Interviewer: This site mixes greasy side chains, charged groups and exposed loop backbone, so a binder must cover nonpolar surface without stranding polar atoms. The target is a peptidyl-prolyl cis-trans isomerase from Adhaeribacter, and the binder is a nanobody, numbered sequentially.

The target sequence is MLPLKNNLFKVLFSLFLLFGFASCQEEYVDPFDPVKQAADDDALIQEYIARDATIKDYTKTASGLYYIKRQAGTDPQIQSGNTVKAHYIGRFLNGQKFDSSYDKNSPMLVTVDKTGVIKGWTEGLKMMQKGEKATLYIPSALAYGRIGSSNIPPNTVLVFDLEILSVTQ

The starting nanobody is QVQLVETGGGLVQAGGSLRLSCATSGFDVEYNNMGWYRQAPGKERELVASITIGGSTNYADSVKGRFTISRDNAKNTISLEMNSLKPDDTAVYYCNIIPGYIAHLNNWGQGTQVTVSS

Folding the sequences together gives this model.
Amino acid sequence: MLPLKNNLFKVLFSLFLLFGFASCQEEYVDPFDPVKQAADDDALIQEYIARDATIKDYTKTASGLYYIKRQAGTDPQIQSGNTVKAHYIGRFLNGQKFDSSYDKNSPMLVTVDKTGVIKGWTEGLKMMQKGEKATLYIPSALAYGRIGSSNIPPNTVLVFDLEILSVTQ
Amino acid sequence: QVQLVETGGGLVQAGGSLRLSCATSGFDVEYNNMGWYRQAPGKERELVASITIGGSTNYADSVKGRFTISRDNAKNTISLEMNSLKPDDTAVYYCNIIPGYIAHLNNWGQGTQVTVSS
Repeated sequence: MLPLKNNLFKVLFSLFLLFGFASCQEEYVDPFDPVKQAADDDALIQEYIARDATIKDYTKTASGLYYIKRQAGTDPQIQSGNTVKAHYIGRFLNGQKFDSSYDKNSPMLVTVDKTGVIKGWTEGLKMMQKGEKATLYIPSALAYGRIGSSNIPPNTVLVFDLEILSVTQ
Repeated sequence: QVQLVETGGGLVQAGGSLRLSCATSGFDVEYNNMGWYRQAPGKERELVASITIGGSTNYADSVKGRFTISRDNAKNTISLEMNSLKPDDTAVYYCNIIPGYIAHLNNWGQGTQVTVSS
């Protein structure tokens, strides 16, 4: 058994203190890397989708949005300028609900590209039809990003279940 | 690209007036509840005026009767007319969407400084 407490332990401990001390004297530099964050979010989404036996097929868009059709809709296809009435449930990846229009008995009204909603909603709605149900896995860059919001931490992937009740021009 | 650009701030003597403007892009002010917020040094950002999609307005008690929020849908702008300014109104002023549901945006502009000298 090597006497780690003598020479090797002291050397490793001293190097740790020197690095820690130098770091305390430097100006703070935000280490945020948007490319790495997007890759980390995508890896998490793929891990959670792979665990979900109810997901048989999905679309990943160029932006990194994941779209899972749950129930087919009919015409019309949602387009820019359409007013959409939708129910939603918002969840974290761990399944914890953070908001739901069902709990409020009040569907959300969104006029696509005019109502200020997160990018993942705008893109996701344009993939949907009247009467459709879908699940969106939204990487943080298409949600609240590094800032977060009220109950949403920074750099957080969101999951939304959407039900399209109506589409009007 | 979602942007909010606040302008019209400046230095003014107590009792004076200013008109703030907020140019927006990436959403339409007509389709959102909108508000003016302010943040004084060392304080949290607070909502001081709001206008709903339907045009109803509301004001913080500290600014009632002195501030007026308005919306110009054609220009995609929100304005704040500030009269009878007091030193306590000194702050950075911001416009933004007032979120009703979690899916609403939370982007902030740089704000415009209002300084009221005694």

Designer: Every structure and binding effect here is computed, not measured.

Interviewer: Take G to D at position 54 in the nanobody's CDR2, where glycine has no steady target contact. True or false: this is predicted to favor binding.

Designer: True, and D54 enters the parent sequence. It makes no steady contact either. The binder's N106 gains a hydrogen bond to target S149, but any benefit seems indirect.

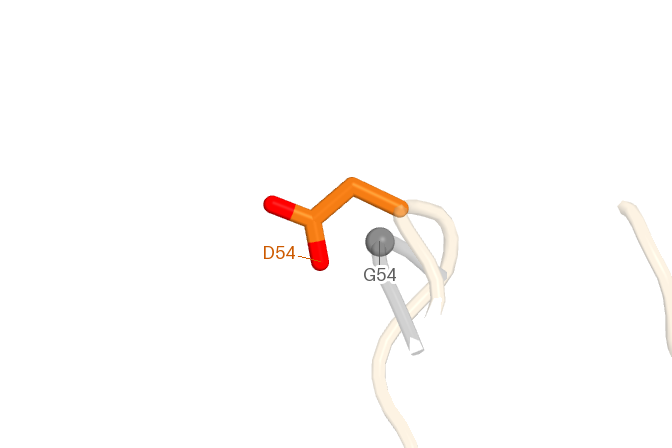
G to D at position 54, with no target residue near enough to draw; close-ups show old side chains gray, new ones orange and target residues blue. In every panel, a dashed line is a polar contact in that particular model; a bond that most other predictions lack is treated as absent in the text.

Interviewer: In CDR1, F27 rests against target G116. How would F to I at position 27 change predicted engagement?

Designer: It weakens it, so F stays. Isoleucine only grazes the target loop from D113 to G116, perhaps lacking the ring's reach.

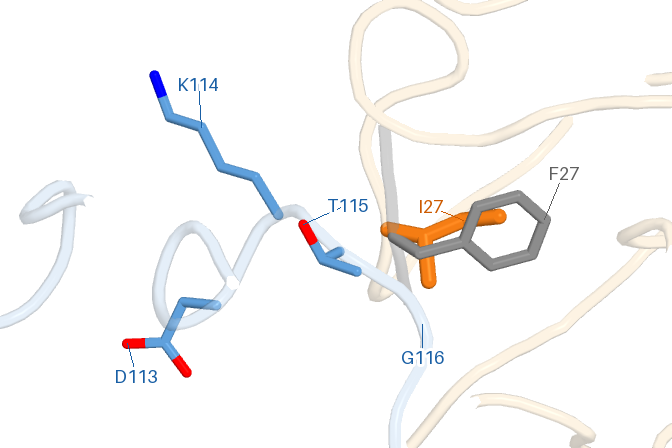
F to I at position 27, with target D113, K114, T115 and G116.

Interviewer: Could you say whether F to L at position 27, facing that same glycine, is favorable?

Designer: No, it is predicted to be unfavorable. Leucine keeps the G116 contact, and the binder's Y31 adds a backbone hydrogen bond to target T115. Since both aliphatic replacements lose, a flat ring probably fits better here.

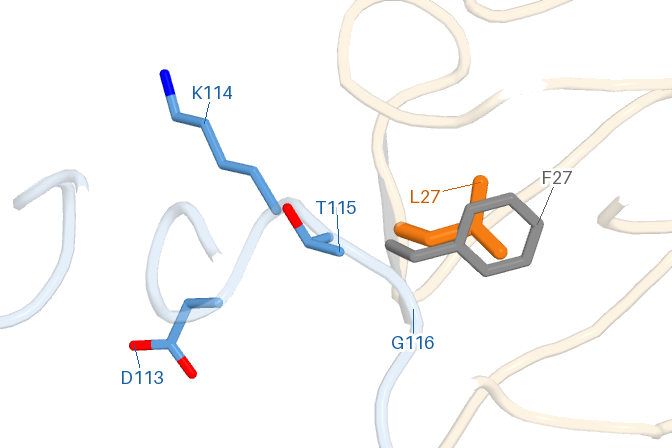
F to L at position 27, with target D113, K114, T115 and G116.

Interviewer: In CDR3, G100 just brushes target K104. True or false: G to T at position 100 would favor binding.

Designer: False; predicted binding is about the same, and G stays. Threonine is equally peripheral. A salt bridge between binder D28 and target K114 disappears without evident cost.

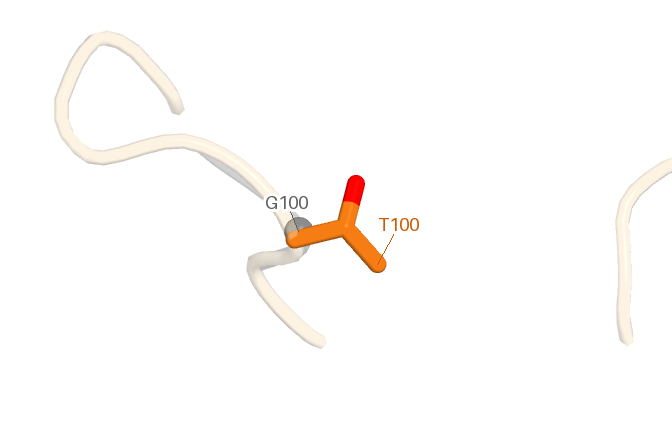
G to T at position 100, with no target residue near enough to draw.

Interviewer: Y31 in CDR1 lies against target T111 and K114. How would Y to D at position 31 change engagement?

Designer: Predicted engagement weakens greatly, so Y stays. The variant has no reliable pose from which to read contacts. Plausibly, a short carboxylate cannot replace a ring covering threonine and lysine carbons.

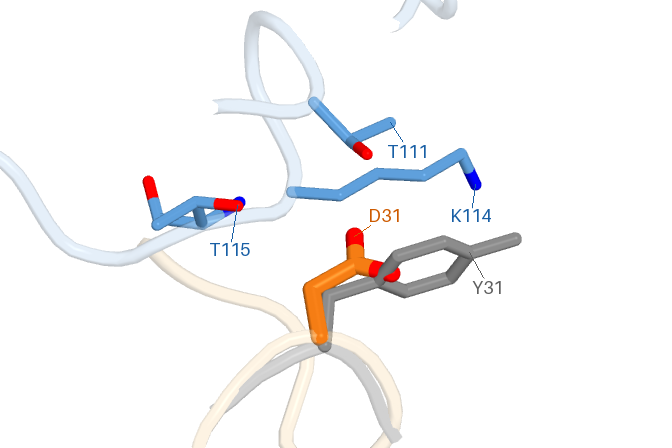
Y to D at position 31, laid onto the earlier pose, with target T111, K114 and T115.

Interviewer: The binder's D28 meets target K114 through packing, a backbone hydrogen bond and that salt bridge. Is D to E at position 28 favorable?

Designer: It is predicted to be neutral, and D stays. Glutamate keeps the packing and backbone bond but loses the bridge, which again looks dispensable.

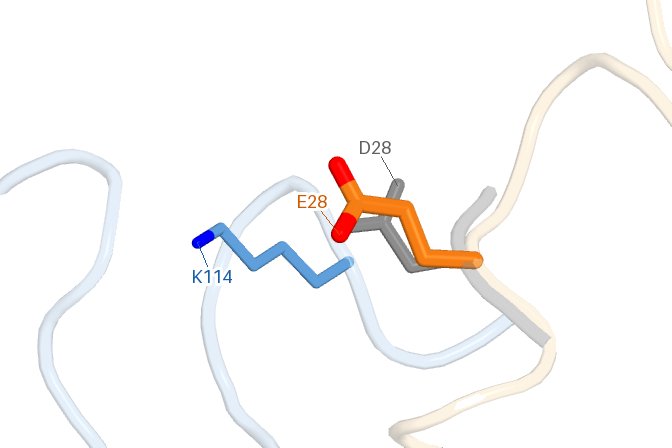
D to E at position 28, with target K114.

Interviewer: N106 in CDR3 hydrogen-bonds to target S149. True or false: N to R at position 106 would favor binding.

Designer: False; it strongly disfavors predicted binding, so N stays. Arginine lies against target G116 instead. The binder's H104 loses its backbone bond to target Y144, and its L105 loses its hold on G116. The long side chain seems to dislodge its neighbors.

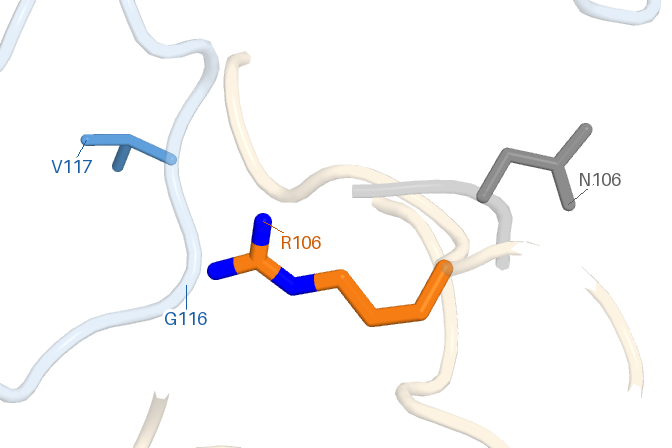
N to R at position 106, with the old binder laid onto the new pose and target G116 and V117 drawn.

Interviewer: A103 in CDR3 touches target M108 and W121 and bonds backbone to backbone with I118. How would A to P at position 103 change engagement?

Designer: It strengthens predicted engagement, and P103 joins the parent sequence. Proline keeps those contacts and adds target Y88 and F160, while the binder's I102 trades F160 for Y144. The ring probably fills this aromatic pocket better and may stiffen the loop, which suits an enzyme that acts on proline.

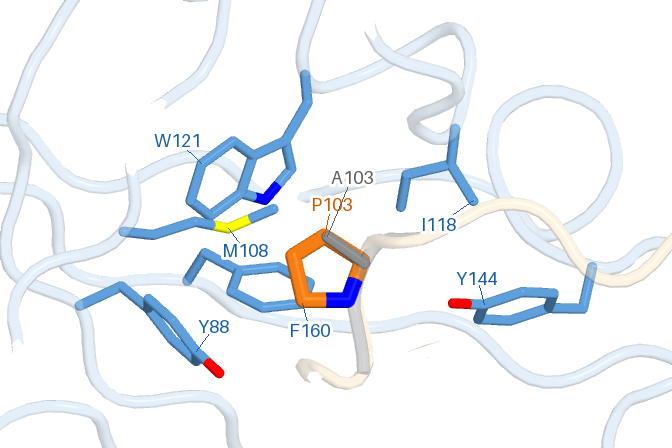
A to P at position 103, with target Y88, M108, I118, W121, Y144 and F160.

Interviewer: The binder's L105 contacts target G116, V117 and I118, with a backbone bond to G116. Is L to N at position 105 favorable?

Designer: No, it is predicted to be very unfavorable, so L stays. Asparagine loses I118, though it keeps the rest and hydrogen-bonds to V117's backbone. That bond probably cannot repay stripping water from an amide in a greasy spot.

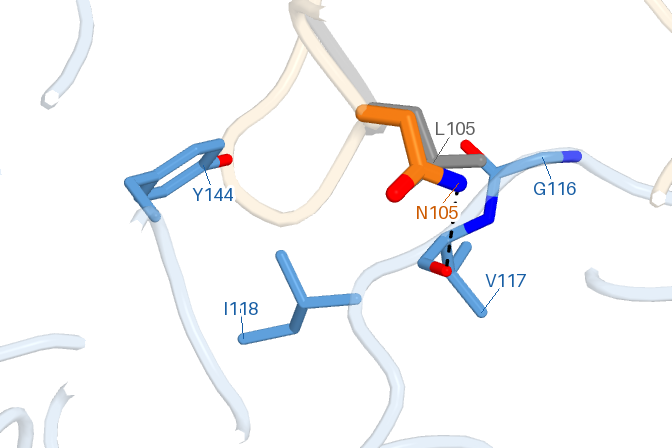
L to N at position 105, with target G116, V117, I118 and Y144.

Interviewer: True or false: L to I at position 105, against the same three residues, would favor binding.

Designer: False; predicted binding barely moves, and L stays. Isoleucine also loses I118, and binder F27 leaves target G116. That suggests asparagine's trouble is polarity more than the missing contact.

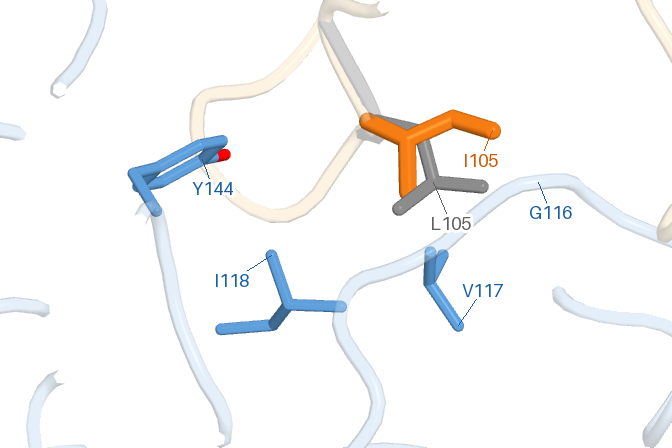
L to I at position 105, with target G116, V117, I118 and Y144.

Interviewer: The binder's H104 leans on target M108, and its backbone bonds to Y144. How would H to Q at position 104 change engagement?

Designer: Predicted engagement is essentially unchanged, and H stays. Glutamine preserves both interactions.

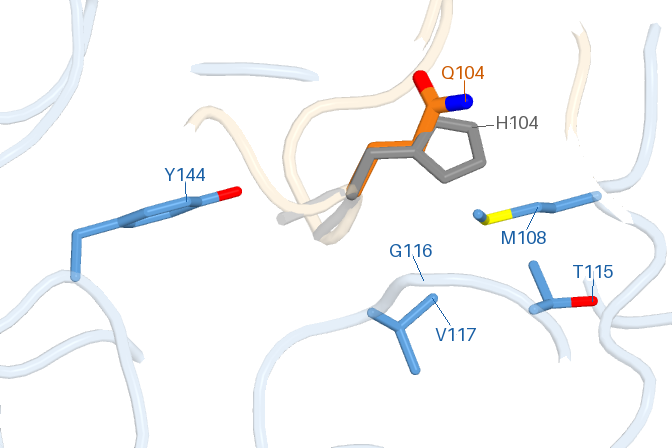
H to Q at position 104, with target M108, T115, G116, V117 and Y144.

Interviewer: Back to the binder's D28, paired with target K114. Is D to Y at position 28 favorable?

Designer: It is neutral in the prediction, and D stays. Tyrosine gives up the charge but keeps the packing and backbone bond, which seem to be this position's real job.

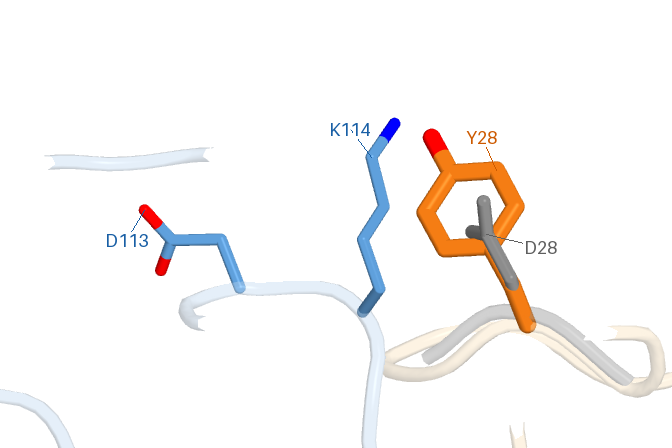
D to Y at position 28, with target D113 and K114.

Interviewer: The binder's G100 now makes a backbone hydrogen bond to target K104. True or false: G to A at position 100 would favor binding.

Designer: False; predicted binding is much the same, and G stays. Alanine keeps the bond, and its methyl adds no contact.

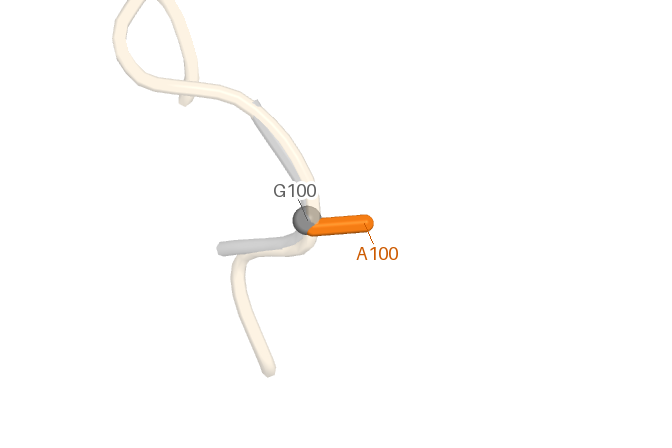
G to A at position 100, with no target residue near enough to draw.

Interviewer: I102 in CDR3 touches target F98, D99, Y144, N151 and I152, with backbone bonds to D99 and Y144. How would I to G at position 102 change engagement?

Designer: It strengthens predicted engagement, and G102 joins the parent sequence. The packing goes, and the backbone now bonds to target Y88 and D99. Binder H104 gains a hydrogen bond to target G116's backbone, while binder N106 meets Y144 and bonds to G148's backbone. Binder Y101 lets go of target Y88 and S106. Glycine may let the loop settle in a way that outweighs those losses.

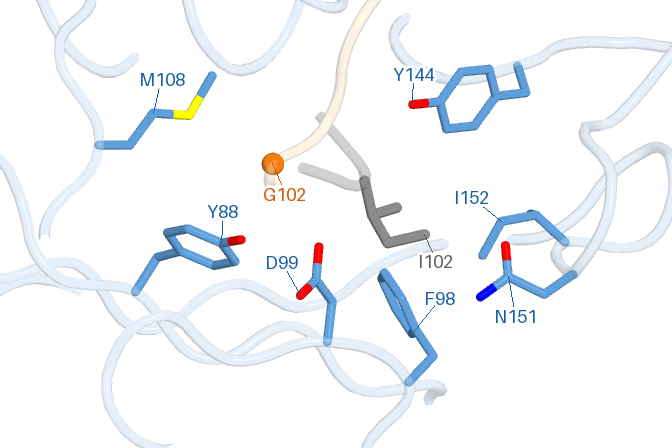
I to G at position 102, with target Y88, F98, D99, M108, Y144, N151 and I152.

Interviewer: The binder's L105 now lies on target G116 and V117. Is L to F at position 105 favorable?

Designer: It is predicted to be neutral, and L stays. Phenylalanine keeps G116 and its backbone bond but loses V117. Binder F27 and I97 leave G116, while Y101 regains target Y88 and S106, so the changes may cancel.

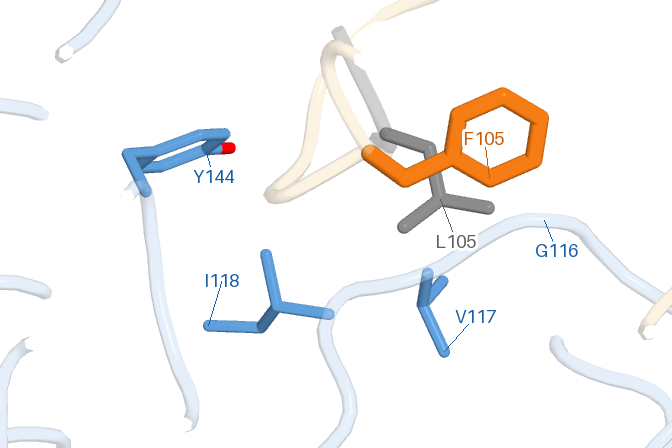
L to F at position 105, with target G116, V117, I118 and Y144.

Interviewer: The binder's H104 now engages target M108, G116 and Y144. True or false: H to W at position 104 would favor binding.

Designer: False; predicted binding is about level, and H stays. Tryptophan loses the G116 bond but keeps the others and reaches target T115, which may compensate.

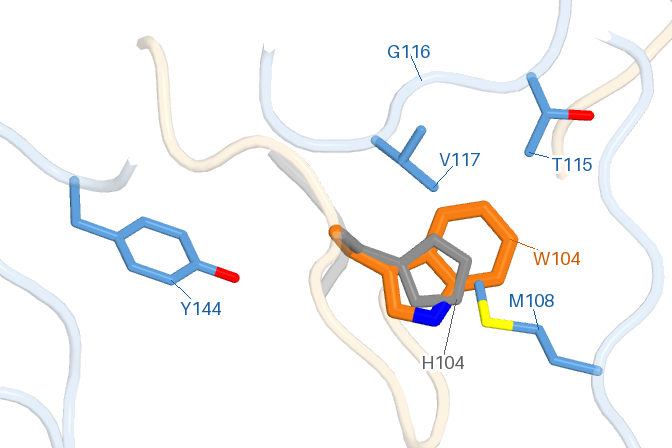
H to W at position 104, with target M108, T115, G116, V117 and Y144.

Interviewer: The binder's G102 bonds through its backbone to target Y88 and D99. How would G to E at position 102 change engagement?

Designer: Predicted engagement weakens sharply, so G stays. Glutamate loses the Y88 bond and presses on F98 and D99, putting acid beside acid. Binder Y101 recovers its earlier contacts, but H104 and N106 lose their bonds to target G116 and G148. Bulk and repulsion probably both hurt.

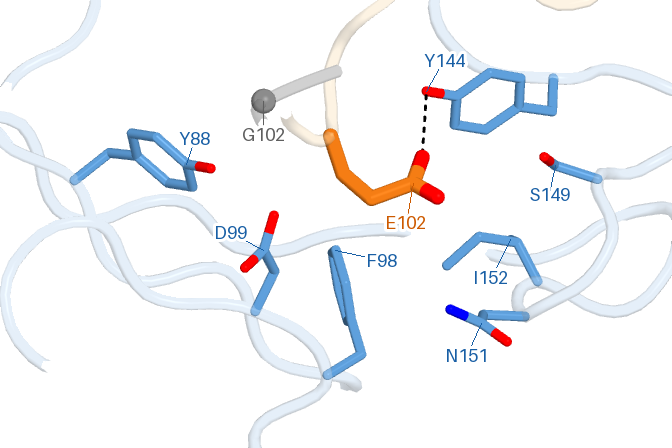
G to E at position 102, with target Y88, F98, D99, Y144, S149, N151 and I152.

Interviewer: In this parent sequence, with H104 holding target M108, G116 and Y144, is H to Q at position 104 favorable?

Designer: No, here it is predicted to be unfavorable, so H stays. Glutamine keeps only the Y144 bond. Binder D28 regains its salt bridge and P103 touches target V117, apparently too little in return. Unlike tryptophan, glutamine loses both M108 and G116, which may explain why a once neutral substitution now costs something.

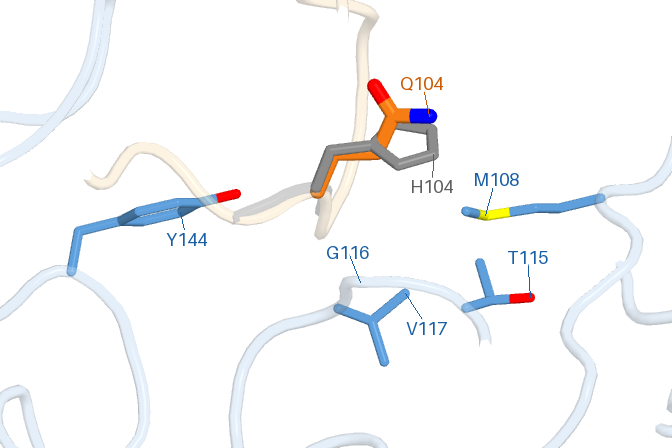
H to Q at position 104, with target M108, T115, G116, V117 and Y144.

Interviewer: Which design comes out best?

Designer: The one carrying D54, G102 and P103. It has a confident modelled interface and is predicted to bind far better than the start.

Its sequence is QVQLVETGGGLVQAGGSLRLSCATSGFDVEYNNMGWYRQAPGKERELVASITIDGSTNYADSVKGRFTISRDNAKNTISLEMNSLKPDDTAVYYCNIIPGYGPHLNNWGQGTQVTVSS

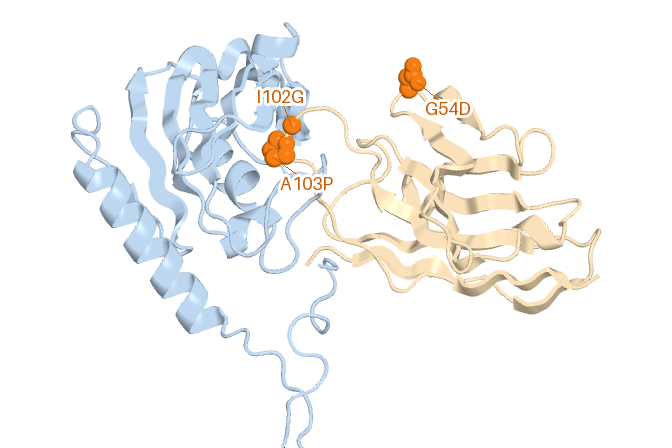
The final complex, with the target pale blue, the binder pale orange and side chains that differ from the start as orange spheres.

Interviewer: So what does this target want from a binder?

Designer: The predictions favor a CDR3 that seats proline 103 among target M108, I118, W121 and F160, with glycine 102 offering its backbone to Y88 and D99. They favor a ring at binder position 104, a hydrophobic side chain at 105 and asparagine at 106. In CDR1, they favor aromatics at 27 and 31 against the target's T111 to G116 stretch, where binder N32 also bonds to the backbone. Aspartate at 54 is favored for unclear reasons, while 28 and 100 tolerate the substitutions tried. They disfavor aliphatics at 27, acids at 31 or 102, a polar amide at 105, arginine at 106 and, once G102 is present, glutamine at 104.